The binder covered a largely helical surface of a STAS domain-containing protein from Plantactinospora, where leucine, isoleucine and valine side chains lay among histidines and charged residues.

Target sequence: MVMTAGPLRVDVVERDRPSVTLRLAGDLAFDTSAQLLRAAERLLAEGYCRLRIDLAALRLCDSSGLSALIEVHHAARDAGGWMRPVGPSRPLLGLFARTGLDRVFLLDGTPVGDRATG

Starting minibinder, 74 residues: SRPKLETIAELAKELKKLAKNDPIYQDLADFYLRLVEEAMKDPSTVSEQDKRIIIELLKPRIRYAARKAAEANN

Predicted complex (target, then binder):
């Protein structure tokens, strides 16, 4: 058995233009991160520039997975919006804090103060 | 090779220069420069793995900042 990441599921679970919530389940890693990127690209093209990425069912996120989240963040910013991870595990939240990713993803720490939905 | 604090500082300074009009990435660059200062005083404040992650994640941030800076010149 090849020791690769398990599958990733990406589900759109809430739409409220320009906001959308994607739920990730399983493994976000080198061989699955393209699924996230493609889903995000489609939603951005449809006018959803405020992306909530629900990480509560994510079992694994390696450096490739983190890089994919950054790419989604950049694409959302290019569209005039933002990307916010929602519900990361405590270990993942700690990793975000230690590496500064929480400062990028607007985890209630938005530098300009206001969060807008909608 | 082993990830170095100097590499993080160099990349953070580059990001800060390229992202002059981006308050999110200005704050991030300042966070990394403070992290390096603290780690020089006490190396246990950042792990080898976290240094690798920071370096790898800085690259796409620098590419983005460079692209935005180039767009501002057009």

All complexes were computed, so the structures and binding outcomes are predictions rather than measurements.

The binder's second helix lay against target Gly100, Arg103 and Val104, while its third ran from target Arg98 past Ile70 to Asp78. Each trial made substitutions in the current lead, initially the starting binder, and only improvements were carried forward.

## Trial 1

With Asp22→Trp/Leu28→Ile, the modelled interface deteriorated sharply. The loop aspartate had formed a salt bridge with target Arg77, whereas tryptophan found no stable partner. In helix 2, isoleucine kept target Val104 but lost Gly100, and binder Asp27 lost its bridge to target Arg103. Poorer charge pairing probably contributed.

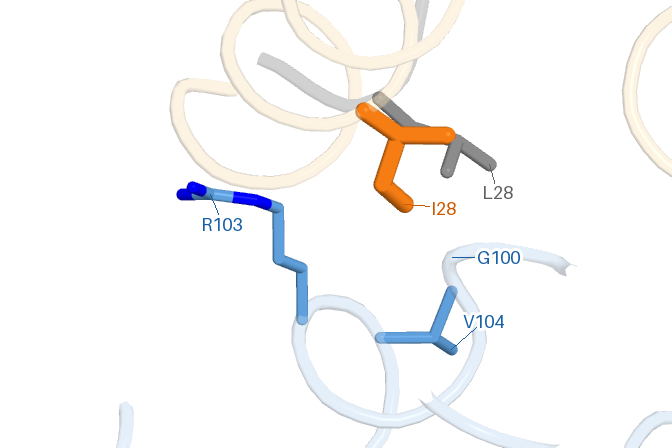
Leu28→Ile near target Gly100, Arg103 and Val104, with the old side chain gray, the new one orange and target residues blue. Dashes in these pictures mark polar contacts in a single prediction; the text follows the consensus of the predictions, so the two can differ.

## Trial 2

Leu28→Met/Arg67→Glu made the modelled interface deteriorate. Methionine also kept only target Val104. In helix 3, glutamate removed a salt bridge to target Asp78, which it would be expected to repel. A new bridge from binder Arg63 to target Glu71 apparently could not compensate.

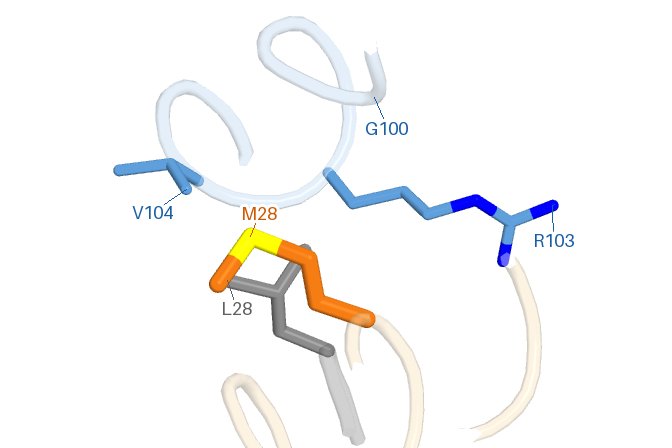
Leu28→Met beside target Gly100, Arg103 and Val104.

## Trial 3

Tyr32→Met/Tyr64→Phe left the modelled interface essentially unchanged and was not retained. Methionine in helix 2 gave up a hydrogen bond to the backbone of target Thr99 and only grazed that residue. Phenylalanine in helix 3 lost the hydrogen bond to target Asp78 but still rested against His74 and Arg77, suggesting that neither hydroxyl was essential.

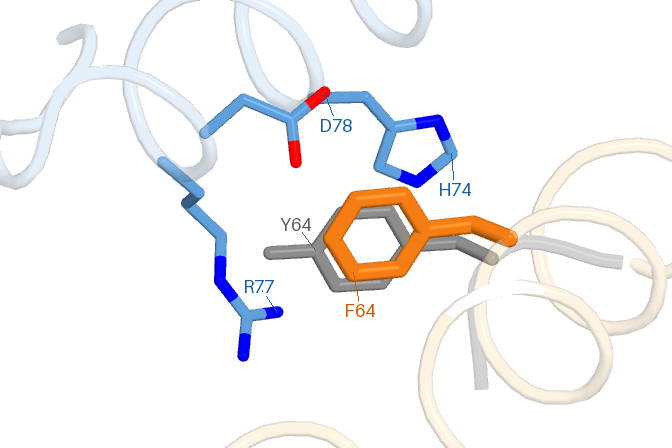
Tyr64→Phe with target His74, Arg77 and Asp78.

## Trial 4

After Ile24→Phe/Leu28→Tyr, the modelled interface deteriorated markedly. Binder position 24, previously peripheral, now reached target Leu107 and Asp108, but the new tyrosine missed Gly100. Binder Tyr25 and Tyr64 lost their packing against target Val104 and Arg77, respectively, perhaps because the added rings shifted the binder.

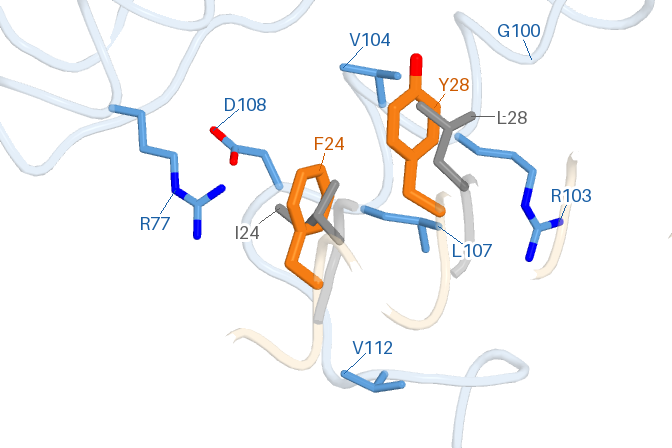
Ile24→Phe/Leu28→Tyr among target Gly100, Val104, Leu107 and Asp108.

## Trial 5

Leu28→Tyr/Arg63→Tyr brought a large deterioration in the modelled interface. Binder Tyr28 kept both of leucine's partners, and position 63 lost only a marginal contact with target Glu71. The cost may have been indirect, since binder Asp27 lost its bridge to target Arg103, and binder Tyr64 its packing against target Arg77.

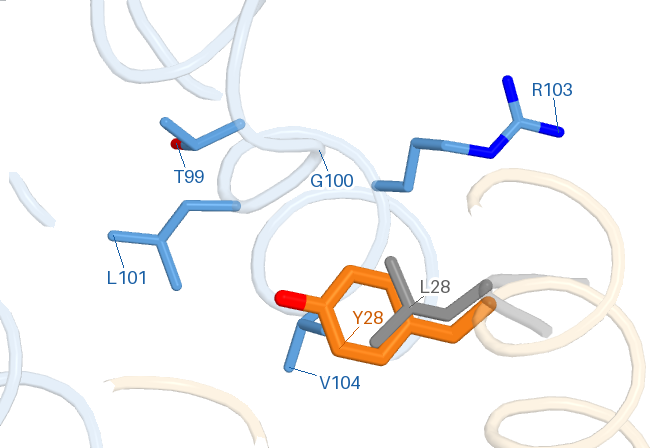
Leu28→Tyr near target Gly100, Arg103 and Val104.

## Trial 6

With Arg34→Pro/Arg63→Glu, the predicted interface deteriorated severely, and the binder could not be placed reliably. Neither arginine had gripped the target, so lost contacts offered little explanation. Proline lacks a backbone amide hydrogen and may have disrupted helix 2.

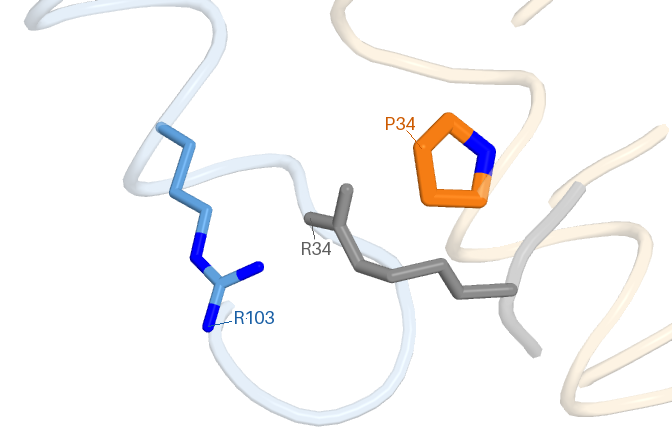
Arg34→Pro shown with target Arg103.

## Trial 7

The substitutions Lys4→Leu/Leu57→Ile caused the modelled interface to deteriorate. Binder position 4, in helix 1, had no lasting target contact either way. In helix 3, Leu57 had nestled among target Leu66, Ser67, Ile70 and Leu101, but isoleucine reached only the last two. Branching closer to the backbone probably suited this hydrophobic patch less well.

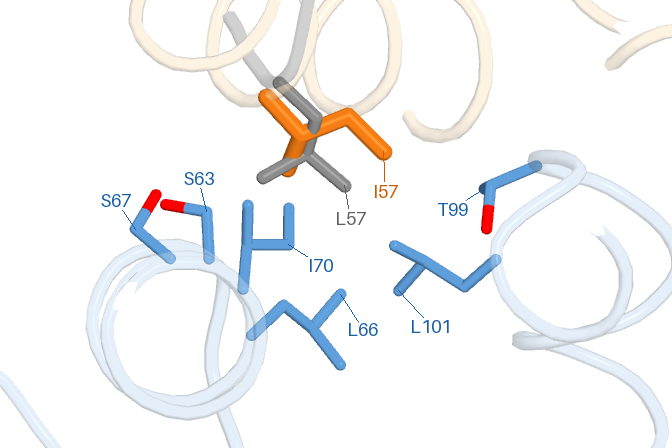
Leu57→Ile among target Leu66, Ser67, Ile70 and Leu101.

## Trial 8

Following Ile24→Phe/Ile53→Gln, the modelled interface deteriorated substantially. Phenylalanine settled against target His73 and Val104, while binder Tyr64 lost target Arg77. In helix 3, isoleucine had leaned on target Thr99, whereas glutamine merely brushed Leu95, Arg98 and Thr99. A polar amide may have been a poor match there.

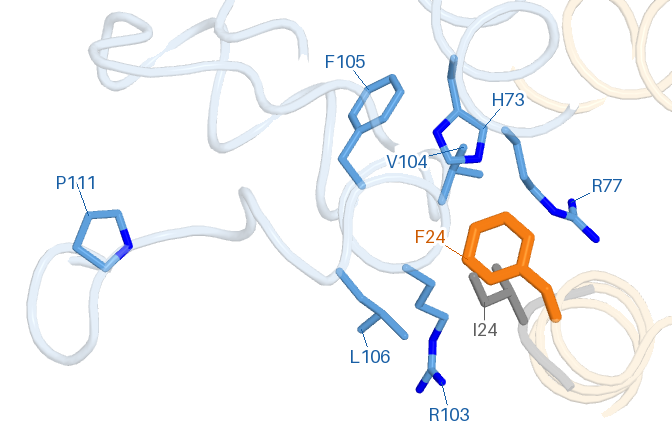
Ile24→Phe near target His73, Arg77 and Val104.

## Trial 9

Asp27→Glu/Leu57→Tyr made the modelled interface deteriorate severely, leaving no dependable binding arrangement. Glutamate preserved the charge that had paired with target Arg103. The likelier cause was therefore tyrosine, whose bulk and hydroxyl may not have fitted between target Leu66 and Ile70, although neither substitution was tested alone.

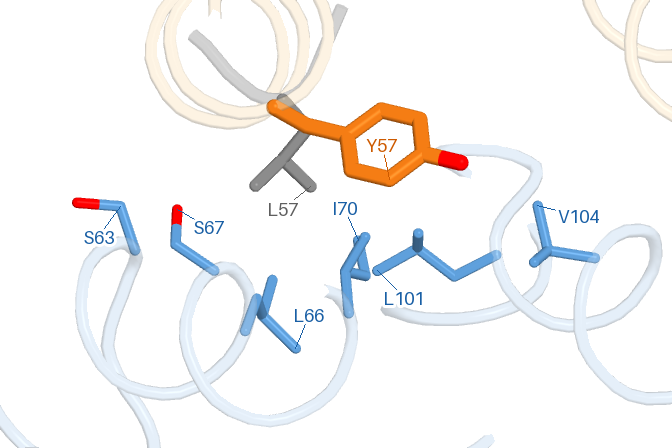
Leu57→Tyr with target Leu66, Ile70 and Leu101.

## Trial 10

With Phe31→Ile/Arg34→Lys, both in helix 2, the modelled interface deteriorated greatly. The phenylalanine ring had covered target Gly100 and Arg103, but isoleucine retained only Arg103. Binder position 34 stayed unengaged, and binder Ile24 gained target Asp108. Glycine leaves the backbone exposed, which a broad ring may have covered better.

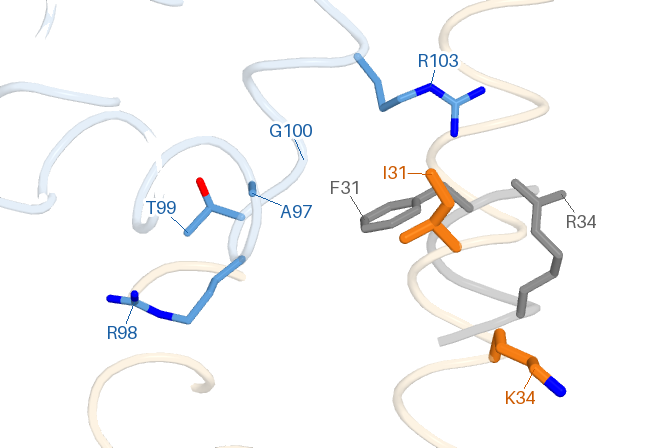
Phe31→Ile/Arg34→Lys beside target Thr99, Gly100 and Arg103.

## Trial 11

Tyr25→Ala/Tyr32→Phe produced a steep deterioration in the modelled interface. In helix 2, Tyr25 had hydrogen-bonded to target His73 and His74 and lain against His74 and Val104, all of which alanine forfeited. Phenylalanine kept its packing against target Thr99 without the hydrogen bond. Since that bond had seemed dispensable in trial 3, removing binder Tyr25 probably mattered more.

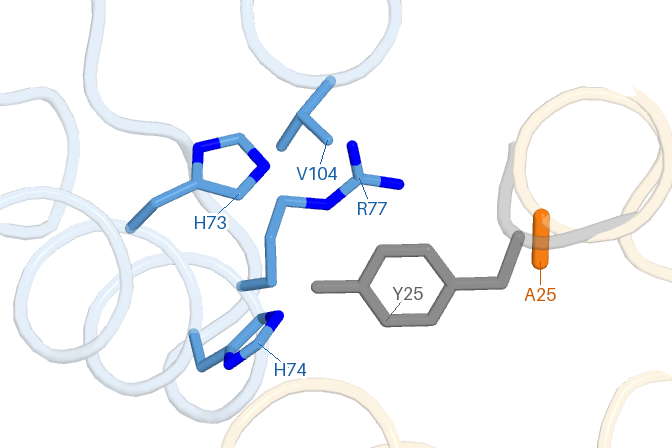
Tyr25→Ala near target His73, His74 and Val104.

## Trial 12

After Leu57→Phe/Tyr64→Leu, the modelled interface deteriorated sharply. Although larger than leucine, phenylalanine lost target Leu66 and Ser67. Binder Leu64 held target His74 but reached neither Arg77 nor Asp78. Hydrophobic character alone apparently could not replace the original shapes.

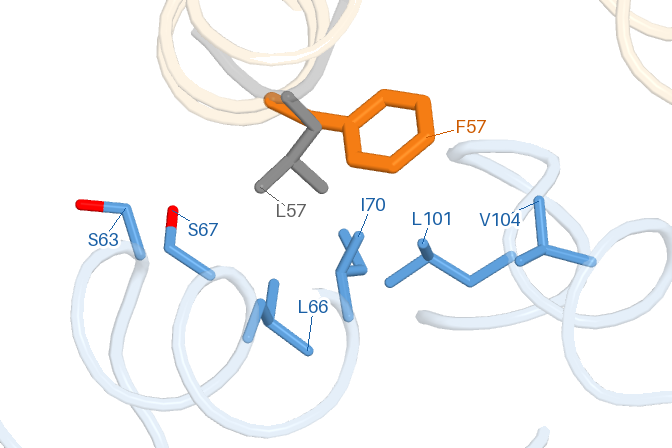
Leu57→Phe among target Leu66, Ser67, Ile70 and Leu101.

## Trial 13

With Asp50→Trp/Tyr64→Lys, the modelled interface deteriorated drastically, and the binder's placement became uncertain. Tryptophan removed the helix 3 charge that had paired with target Arg98. Lysine replaced the ring beside target His74 and Arg77 with a positive charge, which that arginine may have repelled.

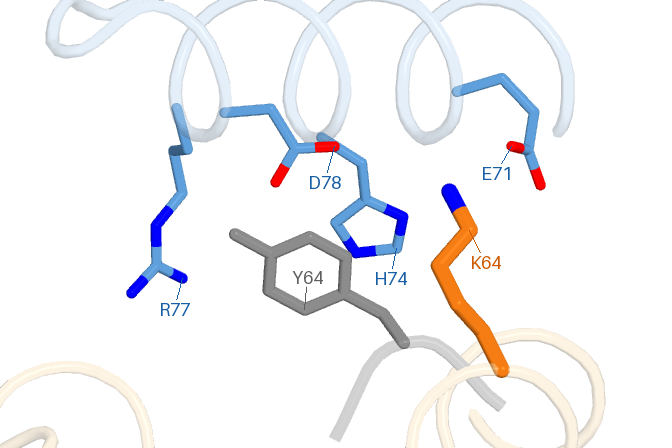
Tyr64→Lys, superimposed on the earlier design's pose, with target His74, Arg77 and Asp78.

## Trial 14

Arg34→Asn/Leu57→Phe caused the modelled interface to deteriorate markedly. Binder position 34 still had no stable partner, and phenylalanine again lost target Leu66 and Ser67. Farther away, binder Asp22 lost its bridge to target Arg77, suggesting that the ring had altered how the binder sat.

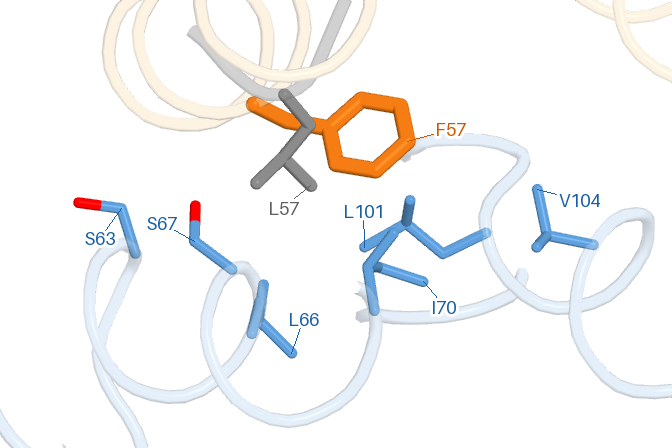
Leu57→Phe beside target Leu66, Ser67, Ile70 and Leu101.

## Trial 15

Following Ile24→Val/Leu57→Asn, the modelled interface deteriorated severely, and no trustworthy complex emerged. Valine only shortened a peripheral side chain. Asparagine was the more plausible cause, offering a small polar amide to the nonpolar target residues Leu66, Ile70 and Leu101.

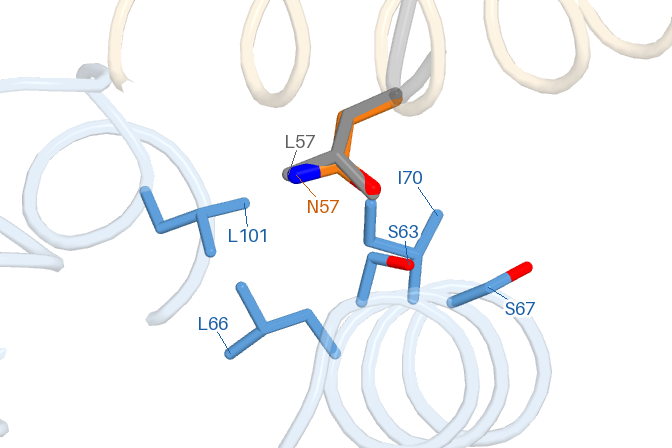
Leu57→Asn, superimposed on the earlier design's pose, with target Leu66, Ile70 and Leu101.

## Trial 16

Ile24→Leu/Tyr25→Asp led to a large deterioration of the modelled interface. Binder position 24 remained marginal, while aspartate kept none of tyrosine's contacts with target His73, His74 and Val104. Like alanine, it was probably too short to span them.

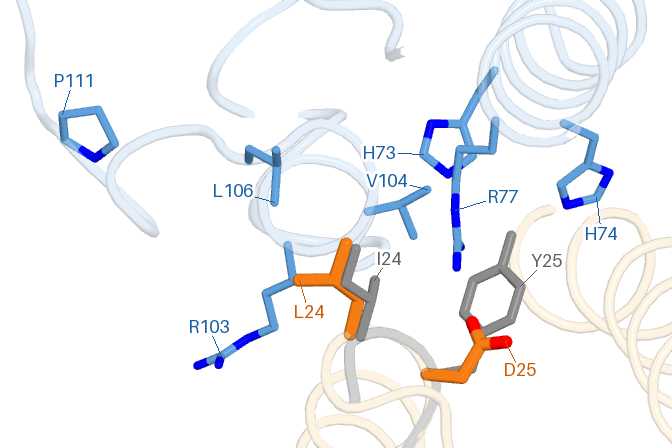
Ile24→Leu/Tyr25→Asp near target His73, His74 and Val104.

## Trial 17

With Arg63→Lys/Tyr64→Thr, the modelled interface deteriorated. Lysine gave up only a glancing contact with target Glu71, but threonine lost His74, Arg77 and Asp78. Every variant lacking a ring at binder position 64 had fared worse, suggesting a preference for aromatic side chains.

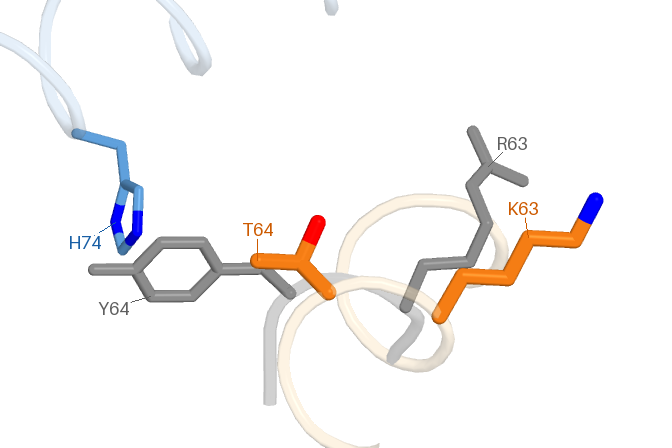
Arg63→Lys/Tyr64→Thr beside target His74, with the old binder superimposed on the new pose.

## Trial 18

With Lys16→Arg/Ile53→Leu, the modelled interface improved, and this variant became the current lead. Binder position 16, in helix 1, had no stable target contact before or after. Isoleucine had engaged only target Thr99, whereas leucine also reached Ser63, Leu66 and Leu95. This broader packing probably outweighed the lost hydrogen bond from binder Tyr64 to target Asp78.

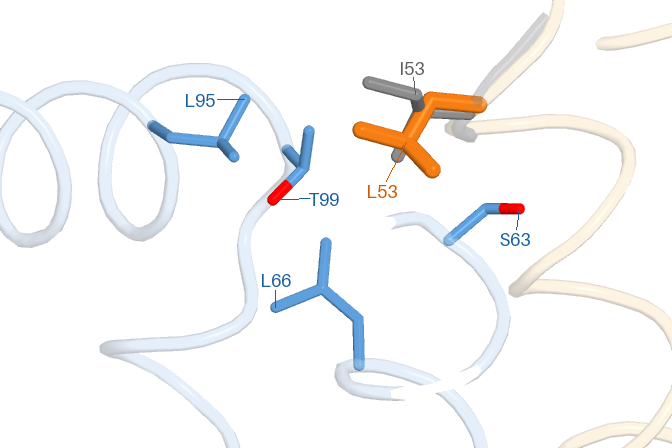
Ile53→Leu among target Ser63, Leu66, Leu95 and Thr99.

## Trial 19

Thr45→Ser/Arg61→Phe improved the modelled interface, and both substitutions were kept. Binder position 45, in a loop, remained unengaged. In helix 3, arginine had rested on target Ile70 alone, while phenylalanine added Leu101 and Val104. A nonpolar ring probably suited this patch better than a charged side chain. Binder Leu57 also gained target Thr99, although binder Glu56 lost a hydrogen bond to target Ser63.

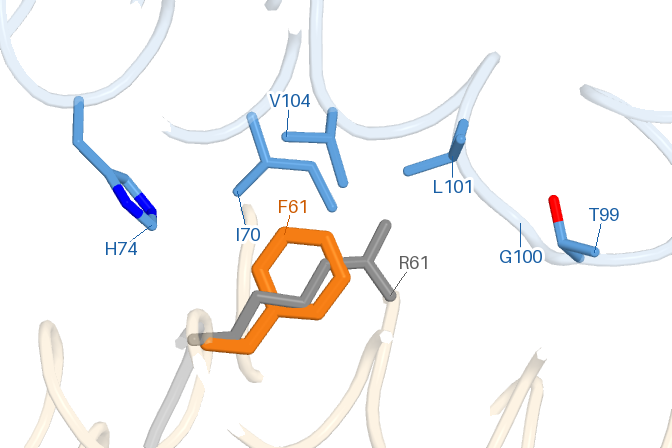
Arg61→Phe with target Ile70, Leu101 and Val104.

## The resulting design

The best design carried Lys16→Arg/Thr45→Ser/Ile53→Leu/Arg61→Phe. Its interface was predicted with confidence and was greatly improved over the start.

Final sequence: SRPKLETIAELAKELRKLAKNDPIYQDLADFYLRLVEEAMKDPSSVSEQDKRLIIELLKPFIRYAARKAAEANN

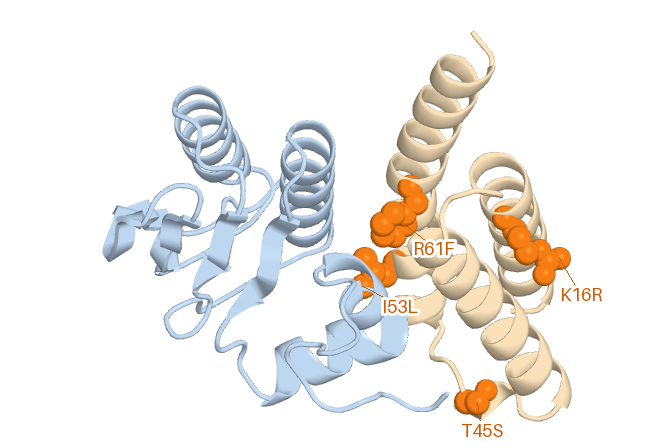
The whole final complex, with the target pale blue, the binder pale orange and side chains differing from the start as orange spheres.

Because substitutions came in pairs, the preferences of single positions remained inferences. The predictions favored a closely fitted hydrophobic face on binder helix 3, with Leu53, Leu57 and Phe61 covering target Leu66, Ile70, Leu95, Thr99, Leu101 and Val104. They also favored binder Tyr25 at target His73 and His74, an aromatic ring at binder position 64, and binder Leu28 and Phe31 over target Gly100. Around this core, the favored design paired binder Asp22, Asp27 and Asp50 with target Arg77, Arg103 and Arg98, respectively, and binder Arg67 and Lys68 with target Asp78.

In the binder, the predictions disfavored polar, aromatic or β-branched replacements for Leu57, short side chains at position 25, loss of the peripheral charge pairs, and proline within helix 2.